Editing an antibody Fv against ClpS

The target was the bacterial ATP-dependent Clp protease adapter protein ClpS.

Target sequence: MSAMNEQDPRHQEGVAVKERPETRKPPMYQVIMHNDDYTPMEFVVGVLQVVFNKSVPVAHEIMLSVHKGGRGMCGVFPHEVAVAKMNKVHKMARANQFPLRCSVEAT

Starting heavy and light chains, each numbered sequentially: VH: QVQLQQPGAELVKPGASVKLSCKASGYTSTKVFMNWVKQRPGQGLEWIGNILPEDGFINYNERFKSKATLTVDTSSSTAYMQLSSLTSDDSAVYYCARDSPESHGIAYWGQGTLVTVSA VL: EIVMTQAAPSVPVTPGESVSISCRSSKSLLNVFGLTFLYWFLQRPGQSPQLLIYRVSNRDSGVPDRFSGSGSGTAFTLRISRVEAEDVGVYYCLQHLGSSYTFGAGTKLELK

A model of the two together, with the target as the first chain:
């Protein structure tokens, strides 16, 4: 369903219903996972599968980026979704006594 | 290497509170859990809980939720445990213990603080 | 709550003997990620606990190779070959599955 801009159609001049939908994408944010040396790699792969719906090969690739490169990009989402996914990662990690952390960064 | 420094002893009265400290030195990080463990004289080890300094998140053993309060001062690399409403059952050695990367769990131990609750 | 059981409260031993210490959990320690966090500690008289074995079978740095760990699921064993006098103390198993740690009650190794 296309998002429509909430323009006032009652502008005094040229009140007409436009047939053409206006679509706007919300600002998008990336969720970045950070290395900490204390969280097991298997847990990182599991989180990427559960929270970000990554396949095993893709989750493993991101995990290696985190482990070797210090950070990995988990996905791109509207701001509220990105924050919710970051919070879910933190909740899962802390409930398993791991310090894994994500951040939400503008694209 | 990591060293965890604890005071040797605390003498306290029943009904009072005590705040125990655990200062980390050497390689220190806010991204590692600090654990607390109780050992009564001649008894085994009981895990009390842990705290992650970076975000202040705490896991408690349910048996200690009403007894212990865990805090941390990241600027001094010091973890604290407050024990409230002290009774003779609280007389014990209290250890802090920190996780390591290789073990993904408890590895480094302080020397412990002997808490004696005496009227 | 996961209960960790060390059935033997003490084990008498003569130096040079080999011994095994058991630890059982009330629930499988294999987590959904395929990991098992089962640890062994030695507490010598008057000392803090010392990590010996982490994640079932890995020796901590500086631990002699006469110490070995094994097991899976709910049953775990610490083996000490050729026991030496400095091995005297109390051996604890420890697990973490989910949000808590649980120690076993300990097994005291003492010289005959």

All structures and effects on binding described here were computed predictions, not measurements.

The first variant carried heavy S100D in CDR-H3, where the serine only grazed target Y38. The edit appeared detrimental to predicted binding, so the starting design remained the reference, the best design so far. The aspartate also grazed Y38, whose hydrogen bond switched from heavy R98 to heavy D99, and light-chain contacts with target P40 and F98 were lost. The cost may have been indirect.

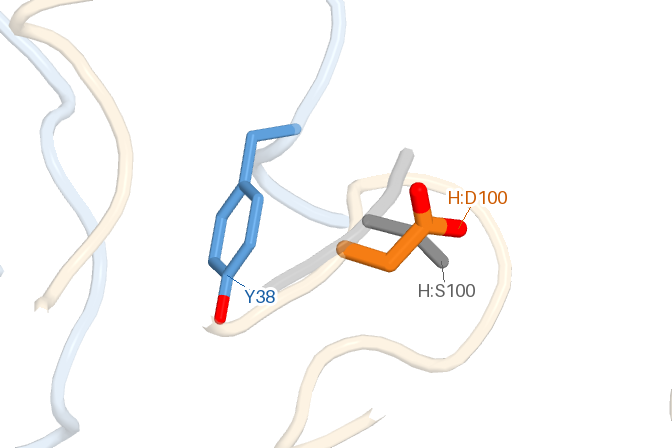
Heavy S100D beside target Y38, with the old side chain gray, the new one orange and target residues blue. Here and below, any dashes link polar atoms that lie close in one sampled model; the text goes by what most predictions agree on, which may be fewer bonds.

The next variant combined heavy D55S, heavy S100T and light F33Q. Heavy D55 had formed a salt bridge with target R94, heavy S100 had brushed Y38, and light F33 had rested on the target helix at E42, F43 and G46. The prediction was a large regression from the reference. No reliable binding pose emerged, so the loss of a charge pair and an aromatic ring was only a plausible explanation.

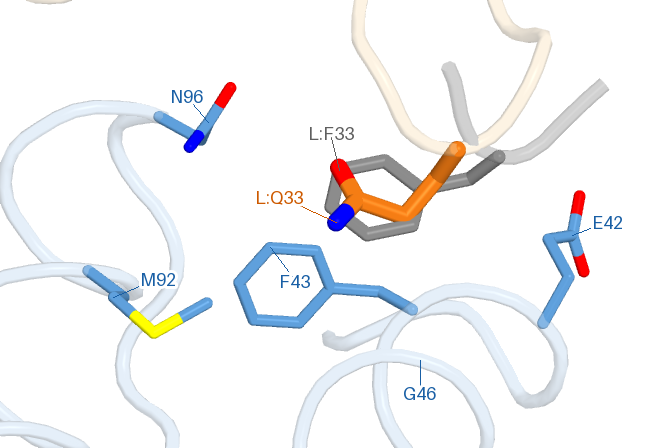
Light F33Q with target E42, F43 and G46.

Light L35P replaced a CDR-L1 leucine that lay against target P40 and E42. It greatly weakened predicted affinity. The proline kept only E42, while light F33 made new contacts with target F43, V50 and M92. Proline restricts the backbone and may have reshaped the loop.

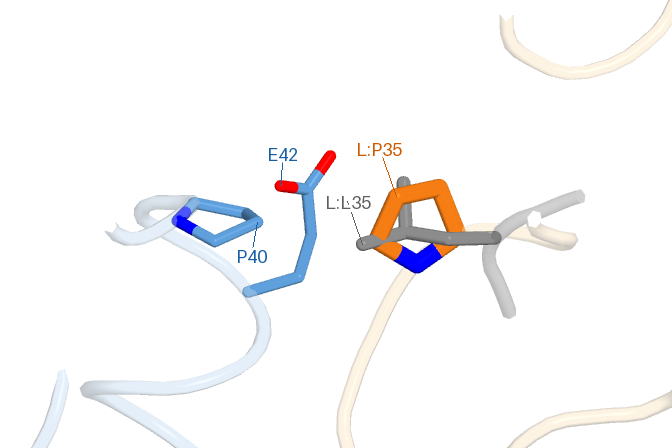
Light L35P with target P40 and E42.

Heavy V32W enlarged a CDR-H1 residue that touched target Y38. The modelled variant looked like a worse binder than the reference. Tryptophan still met Y38, but heavy R98 lost its hydrogen bond there, and light-chain contacts with target P40 and F98 disappeared. The bulky ring probably displaced its neighbours.

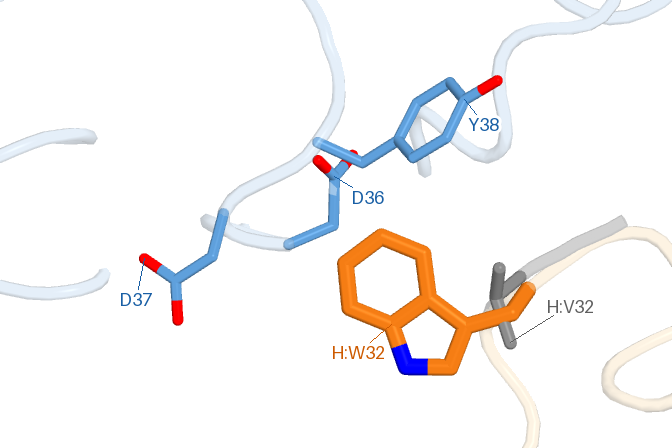
Heavy V32W with target D36, D37 and Y38.

Heavy V32I, heavy H104G and light S100G came together. The valine had touched target Y38, the histidine had hydrogen-bonded to the Y38 backbone and leaned on P40, and the serine's backbone had bonded to target Q97. The set appeared harmful to predicted binding. Isoleucine kept its contact, but the glycines made only marginal ones. New CDR-H1 bonds to Y38 apparently could not compensate.

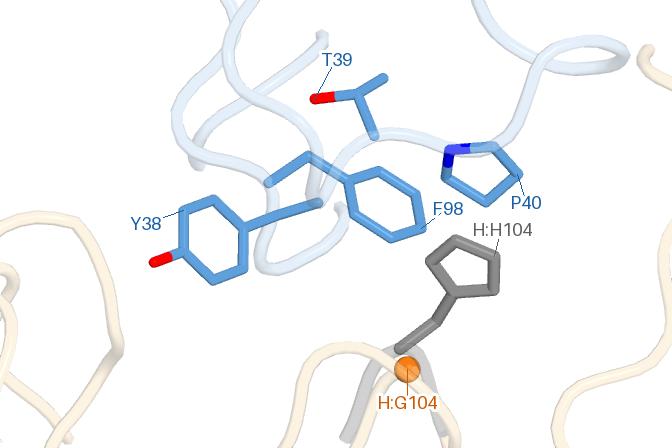
Heavy H104G with target Y38, P40 and F98.

Another variant joined heavy S100N, light F33S and light Y101L, at positions that had respectively skimmed target Y38, covered the E42 to G46 stretch and touched Q97. It was computed to be a step back from the reference. Asparagine and leucine kept similar contacts, but serine lost target G46, and heavy R98 again released Y38. Thinner packing on the helix may have contributed.

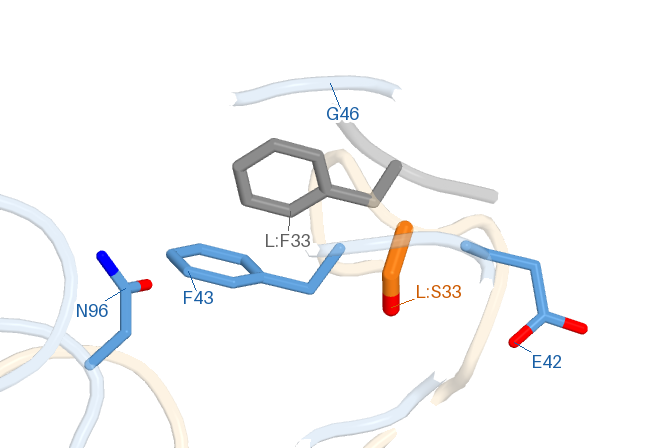
Light F33S with target E42, F43 and G46.

Heavy P101G and light L35Y changed a proline lying on target Y38 and the leucine on target P40 and E42. Together they sharply reduced expected affinity. Glycine hardly reached the target, tyrosine traded P40 for F43, and heavy H104 lost its hold on Y38 and P40. A looser CDR-H3 or a crowded CDR-L1 could have been responsible.

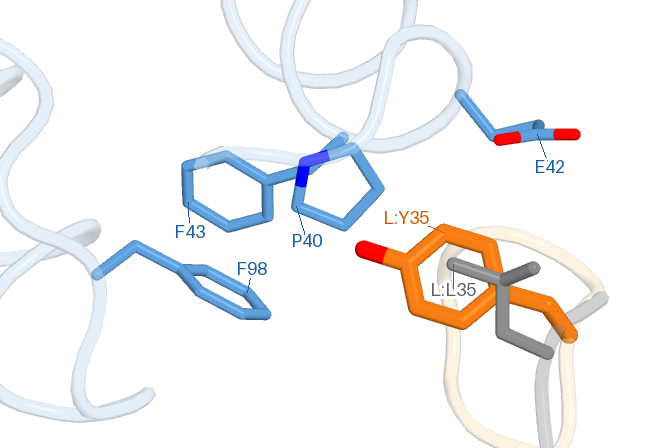
Light L35Y with target P40, E42 and F43.

Heavy S100G, light F33L and light G98P followed. The serine had sat at the edge of target Y38, the phenylalanine had covered the helix, and the CDR-L3 glycine had made a backbone hydrogen bond to target Q97. In the prediction, this variant looked like a poorer binder than the reference. Leucine lost target E42, proline lacked the Q97 bond, and heavy H104 lost its Y38 and P40 contacts. Altered loop backbones were a possible cause.

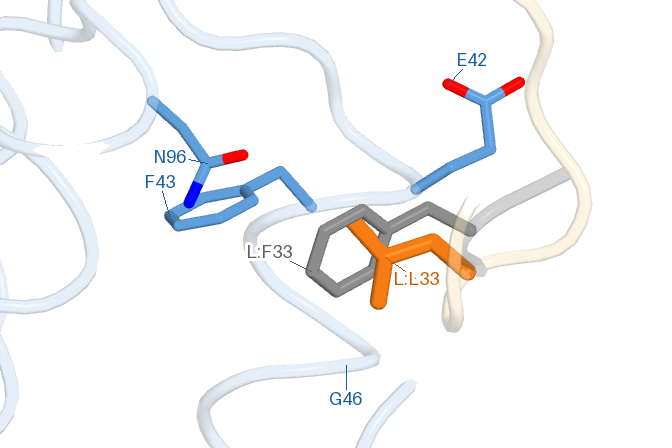
Light F33L with target E42, F43 and G46.

Heavy D99A changed a CDR-H3 aspartate in faint contact with target Y38 and Q97. The edit appeared beneficial to predicted binding and was carried forward in a new reference. Alanine itself only brushed Y38, but light H96 gained packing against Q97 and a hydrogen bond to the target N96 backbone. Burying a charge without a partner is costly, so removing this one may have let nearby residues settle.

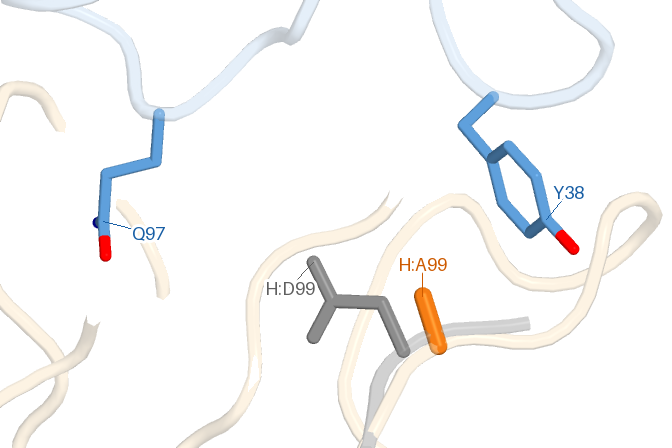
Heavy D99A with target Y38 and Q97.

Heavy L52H, heavy F57K and light Y101W were tried on that background. Both CDR-H2 residues had pressed against target R94, the leucine also against P99, while the tyrosine had touched target Q97. The computed result fell far below the reference. The variant could not be placed on ClpS with confidence. Lysine near the positive R94 might have been repelled, but no contacts were available to support that idea.

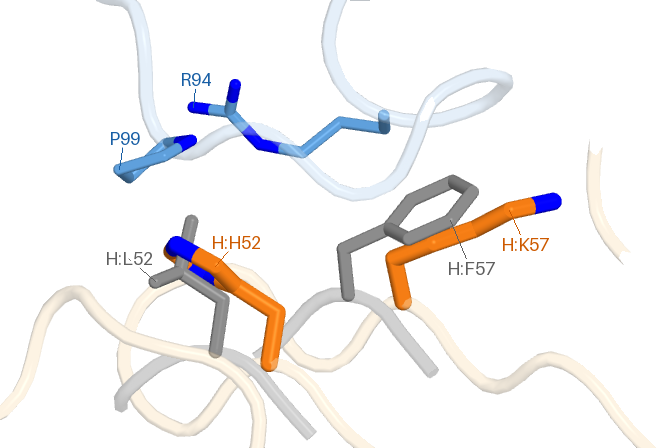
Heavy L52H and heavy F57K with target R94 and P99.

The next edits were heavy V32F, light F37M and light H96Q. On the target, the valine had contacted Y38, the phenylalanine P40 and F98, and the histidine N96, Q97 and F98. The combination weakened predicted affinity. Heavy F32 still met Y38, but neither new light-chain residue held a stable contact, suggesting that the flexible side chains replaced the rings poorly.

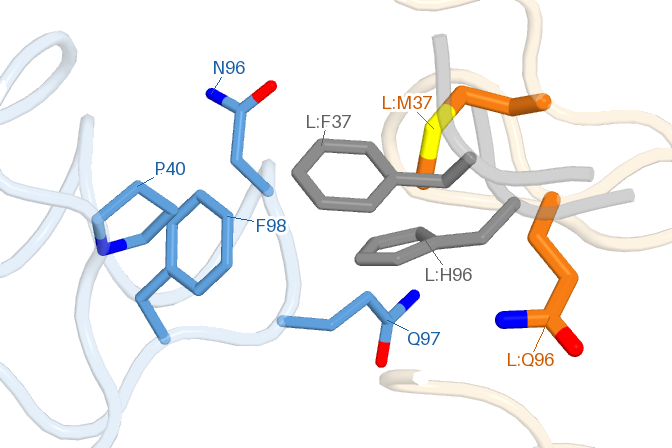
Light H96Q and light F37M with target P40, N96, Q97 and F98.

Heavy F33L and light F37I replaced two rings that shared target F98, the first also touching Q97 and the second P40. This variant looked like a weaker binder than the reference in the prediction. Leucine retained only Q97 and isoleucine only F98, and light H96 lost its hydrogen bond to Q97. The smaller side chains probably could not span the same surface.

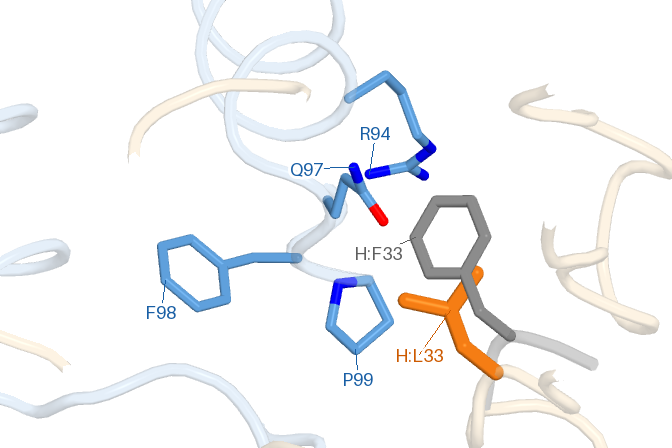
Heavy F33L with target Q97 and F98.

Heavy N59A was paired with light F33T. In the reference, the asparagine had only skirted target R94 and Q97, while the phenylalanine lay on target F43 and G46. The pair appeared detrimental to modelled binding. Alanine stayed peripheral, threonine touched E42 and F43 but not G46, and light H96 lost its hydrogen bonds to target N96 and Q97. Either loss could have mattered.

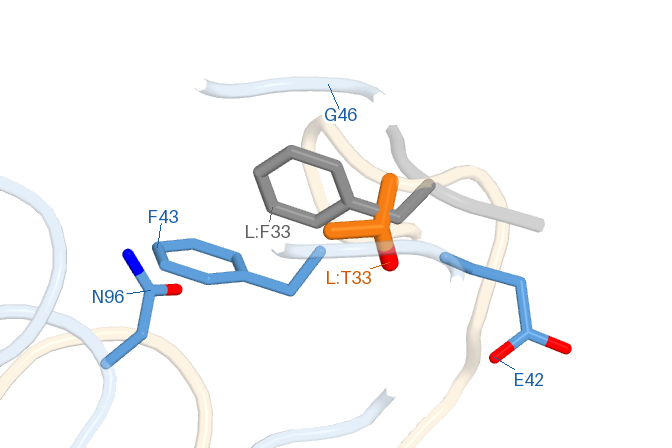
Light F33T with target E42, F43 and G46.

Heavy H104Y and light H96R replaced two histidines. The heavy one had bonded to the target Y38 backbone and touched P40, and the light one had engaged target N96, Q97 and F98. The prediction was an improvement on the reference, and both edits were kept. Tyrosine lay along Y38, T39 and P40, while arginine preserved the N96 backbone bond and the packing on Q97 and F98. Broader aromatic coverage may have helped, though neither edit was tested alone.

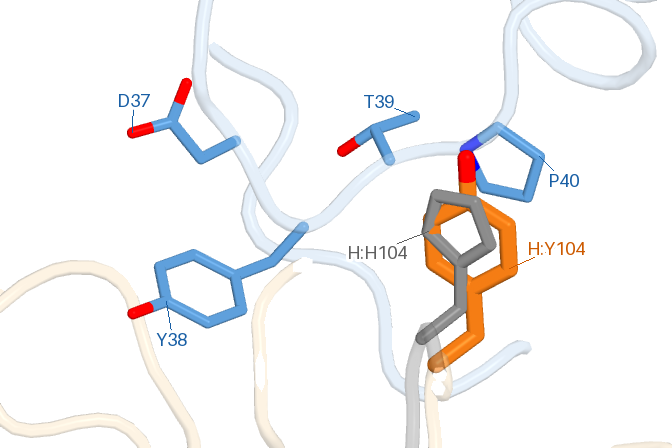
Heavy H104Y with target Y38, T39 and P40.

Heavy E54L and light S100T altered a glutamate salt-bridged to target R101 and a serine that by then just grazed target Q97. They left predicted affinity about the same, and the reference stood. Leucine packed against R101, and threonine remained marginal. Nonpolar contact with the arginine may have offset the lost charge pair.

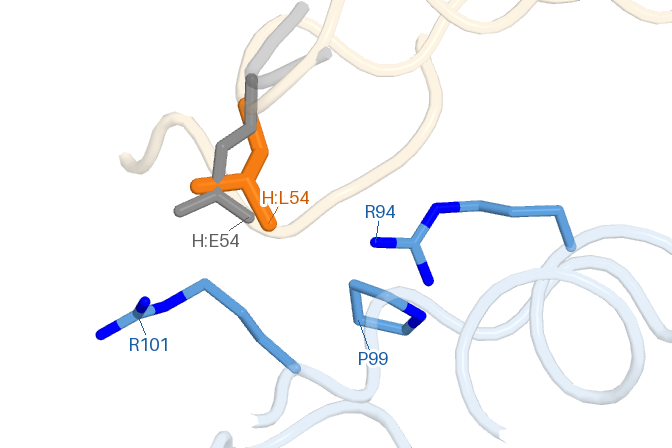
Heavy E54L with target R94, P99 and R101.

Heavy F33T, heavy D55N and light S99P changed the ring on target Q97 and F98, the salt bridge to target R94, and a residue bonded backbone to backbone with target A95. The modelled variant looked like a far worse binder than the reference. Its pose was too uncertain to interpret, although disturbing these neighbouring anchors together could have undone the site.

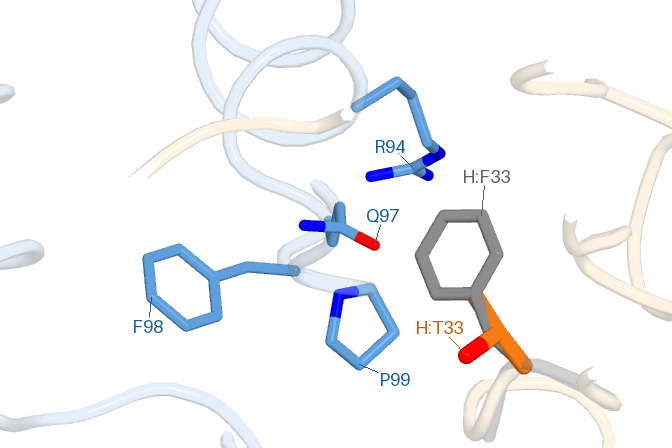
Heavy F33T, laid onto the earlier design's pose, with target R94, Q97, F98 and P99.

Heavy F57L, light F33I and light R96K came next. The old residues had respectively contacted target R94, the helix at E42, F43 and G46, and the N96 to F98 stretch. The edits appeared unfavorable for predicted binding. Leucine kept R94, isoleucine exchanged G46 for P40, and lysine held only Q97. Positive charge alone may not have been enough at light 96, but the other edits clouded that reading.

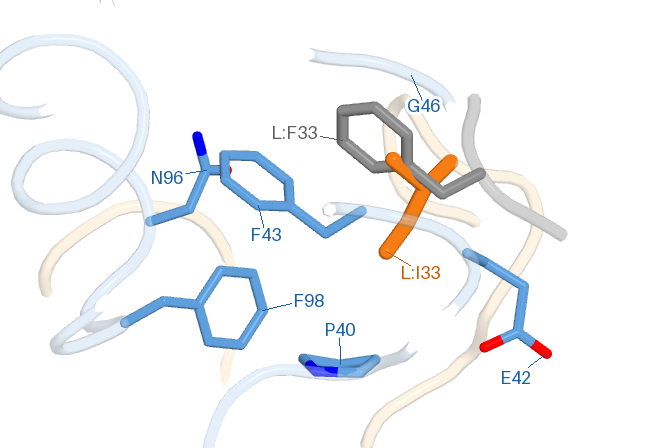
Light F33I with target P40, E42, F43 and G46.

Heavy E54L returned alongside light F33H and light Y101N. The glutamate had paired with target R101, the phenylalanine had covered the helix, and the tyrosine had rested against target Q97. This was a predicted improvement on the reference, and all three edits were kept. Leucine lay on R101, histidine on target E42 and F43, and asparagine hydrogen-bonded to Q97. Since heavy E54L had earlier been part of a neutral pair, the light-chain edits seemed the likelier source, perhaps through the new bond, but none was isolated.

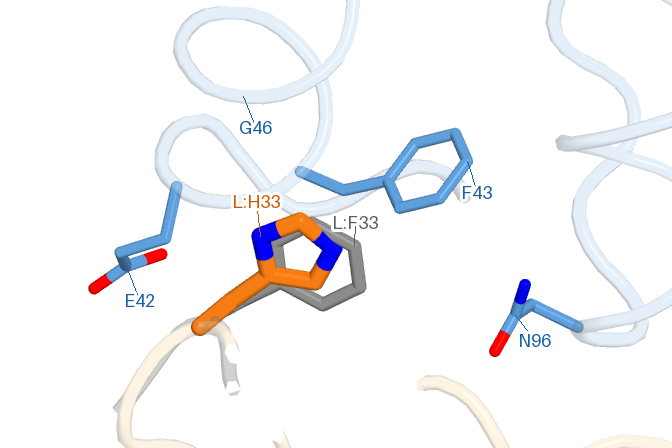
Light F33H with target E42, F43 and G46.

That variant was the best overall, carrying heavy E54L, D99A and H104Y with light F33H, H96R and Y101N. It was predicted to bind far better than the starting design, with a confidently modelled interface.

Final sequences: VH: QVQLQQPGAELVKPGASVKLSCKASGYTSTKVFMNWVKQRPGQGLEWIGNILPLDGFINYNERFKSKATLTVDTSSSTAYMQLSSLTSDDSAVYYCARASPESYGIAYWGQGTLVTVSA VL: EIVMTQAAPSVPVTPGESVSISCRSSKSLLNVHGLTFLYWFLQRPGQSPQLLIYRVSNRDSGVPDRFSGSGSGTAFTLRISRVEAEDVGVYYCLQRLGSSNTFGAGTKLELK

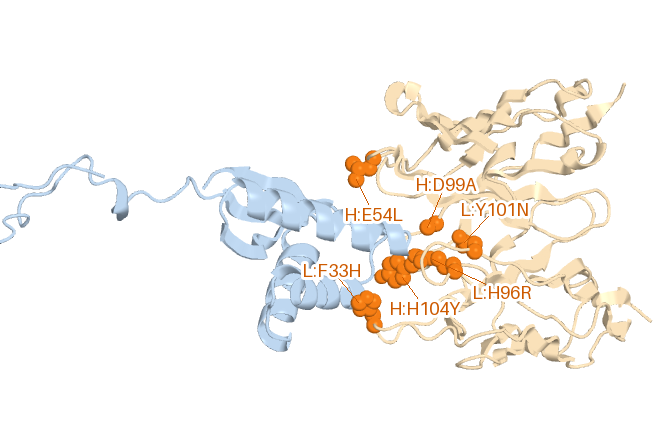
The whole final complex, with the target pale blue, the binder pale orange and side chains that differ from the start as orange spheres.

Overall, the predictions favored a binder that surrounded target Q97 and F98 with hydrogen-bond partners and aromatic rings. Heavy N50, light N101 and the CDR-L3 backbone bonded to Q97, heavy F33 and light F37 covered F98, and light R96 reached the target N96 backbone. Around target R94 they favored the acidic heavy D55 beside the hydrophobic heavy L52 and F57, whereas target R101 accepted either glutamate or leucine at heavy 54.

Along target Y38 to F43, the preferred set was a compact valine at heavy 32, alanine rather than aspartate at heavy 99, proline at heavy 101, tyrosine at heavy 104, leucine at light 35 and a ring at light 33. The predictions disfavored new prolines in the contacting light-chain loops, new glycines in CDR-H3, replacing heavy S100, and shrinking the rings around target F98. Most of these preferences came from grouped edits, so they were less certain than those isolated at heavy 32, 99 and 100 and light 35.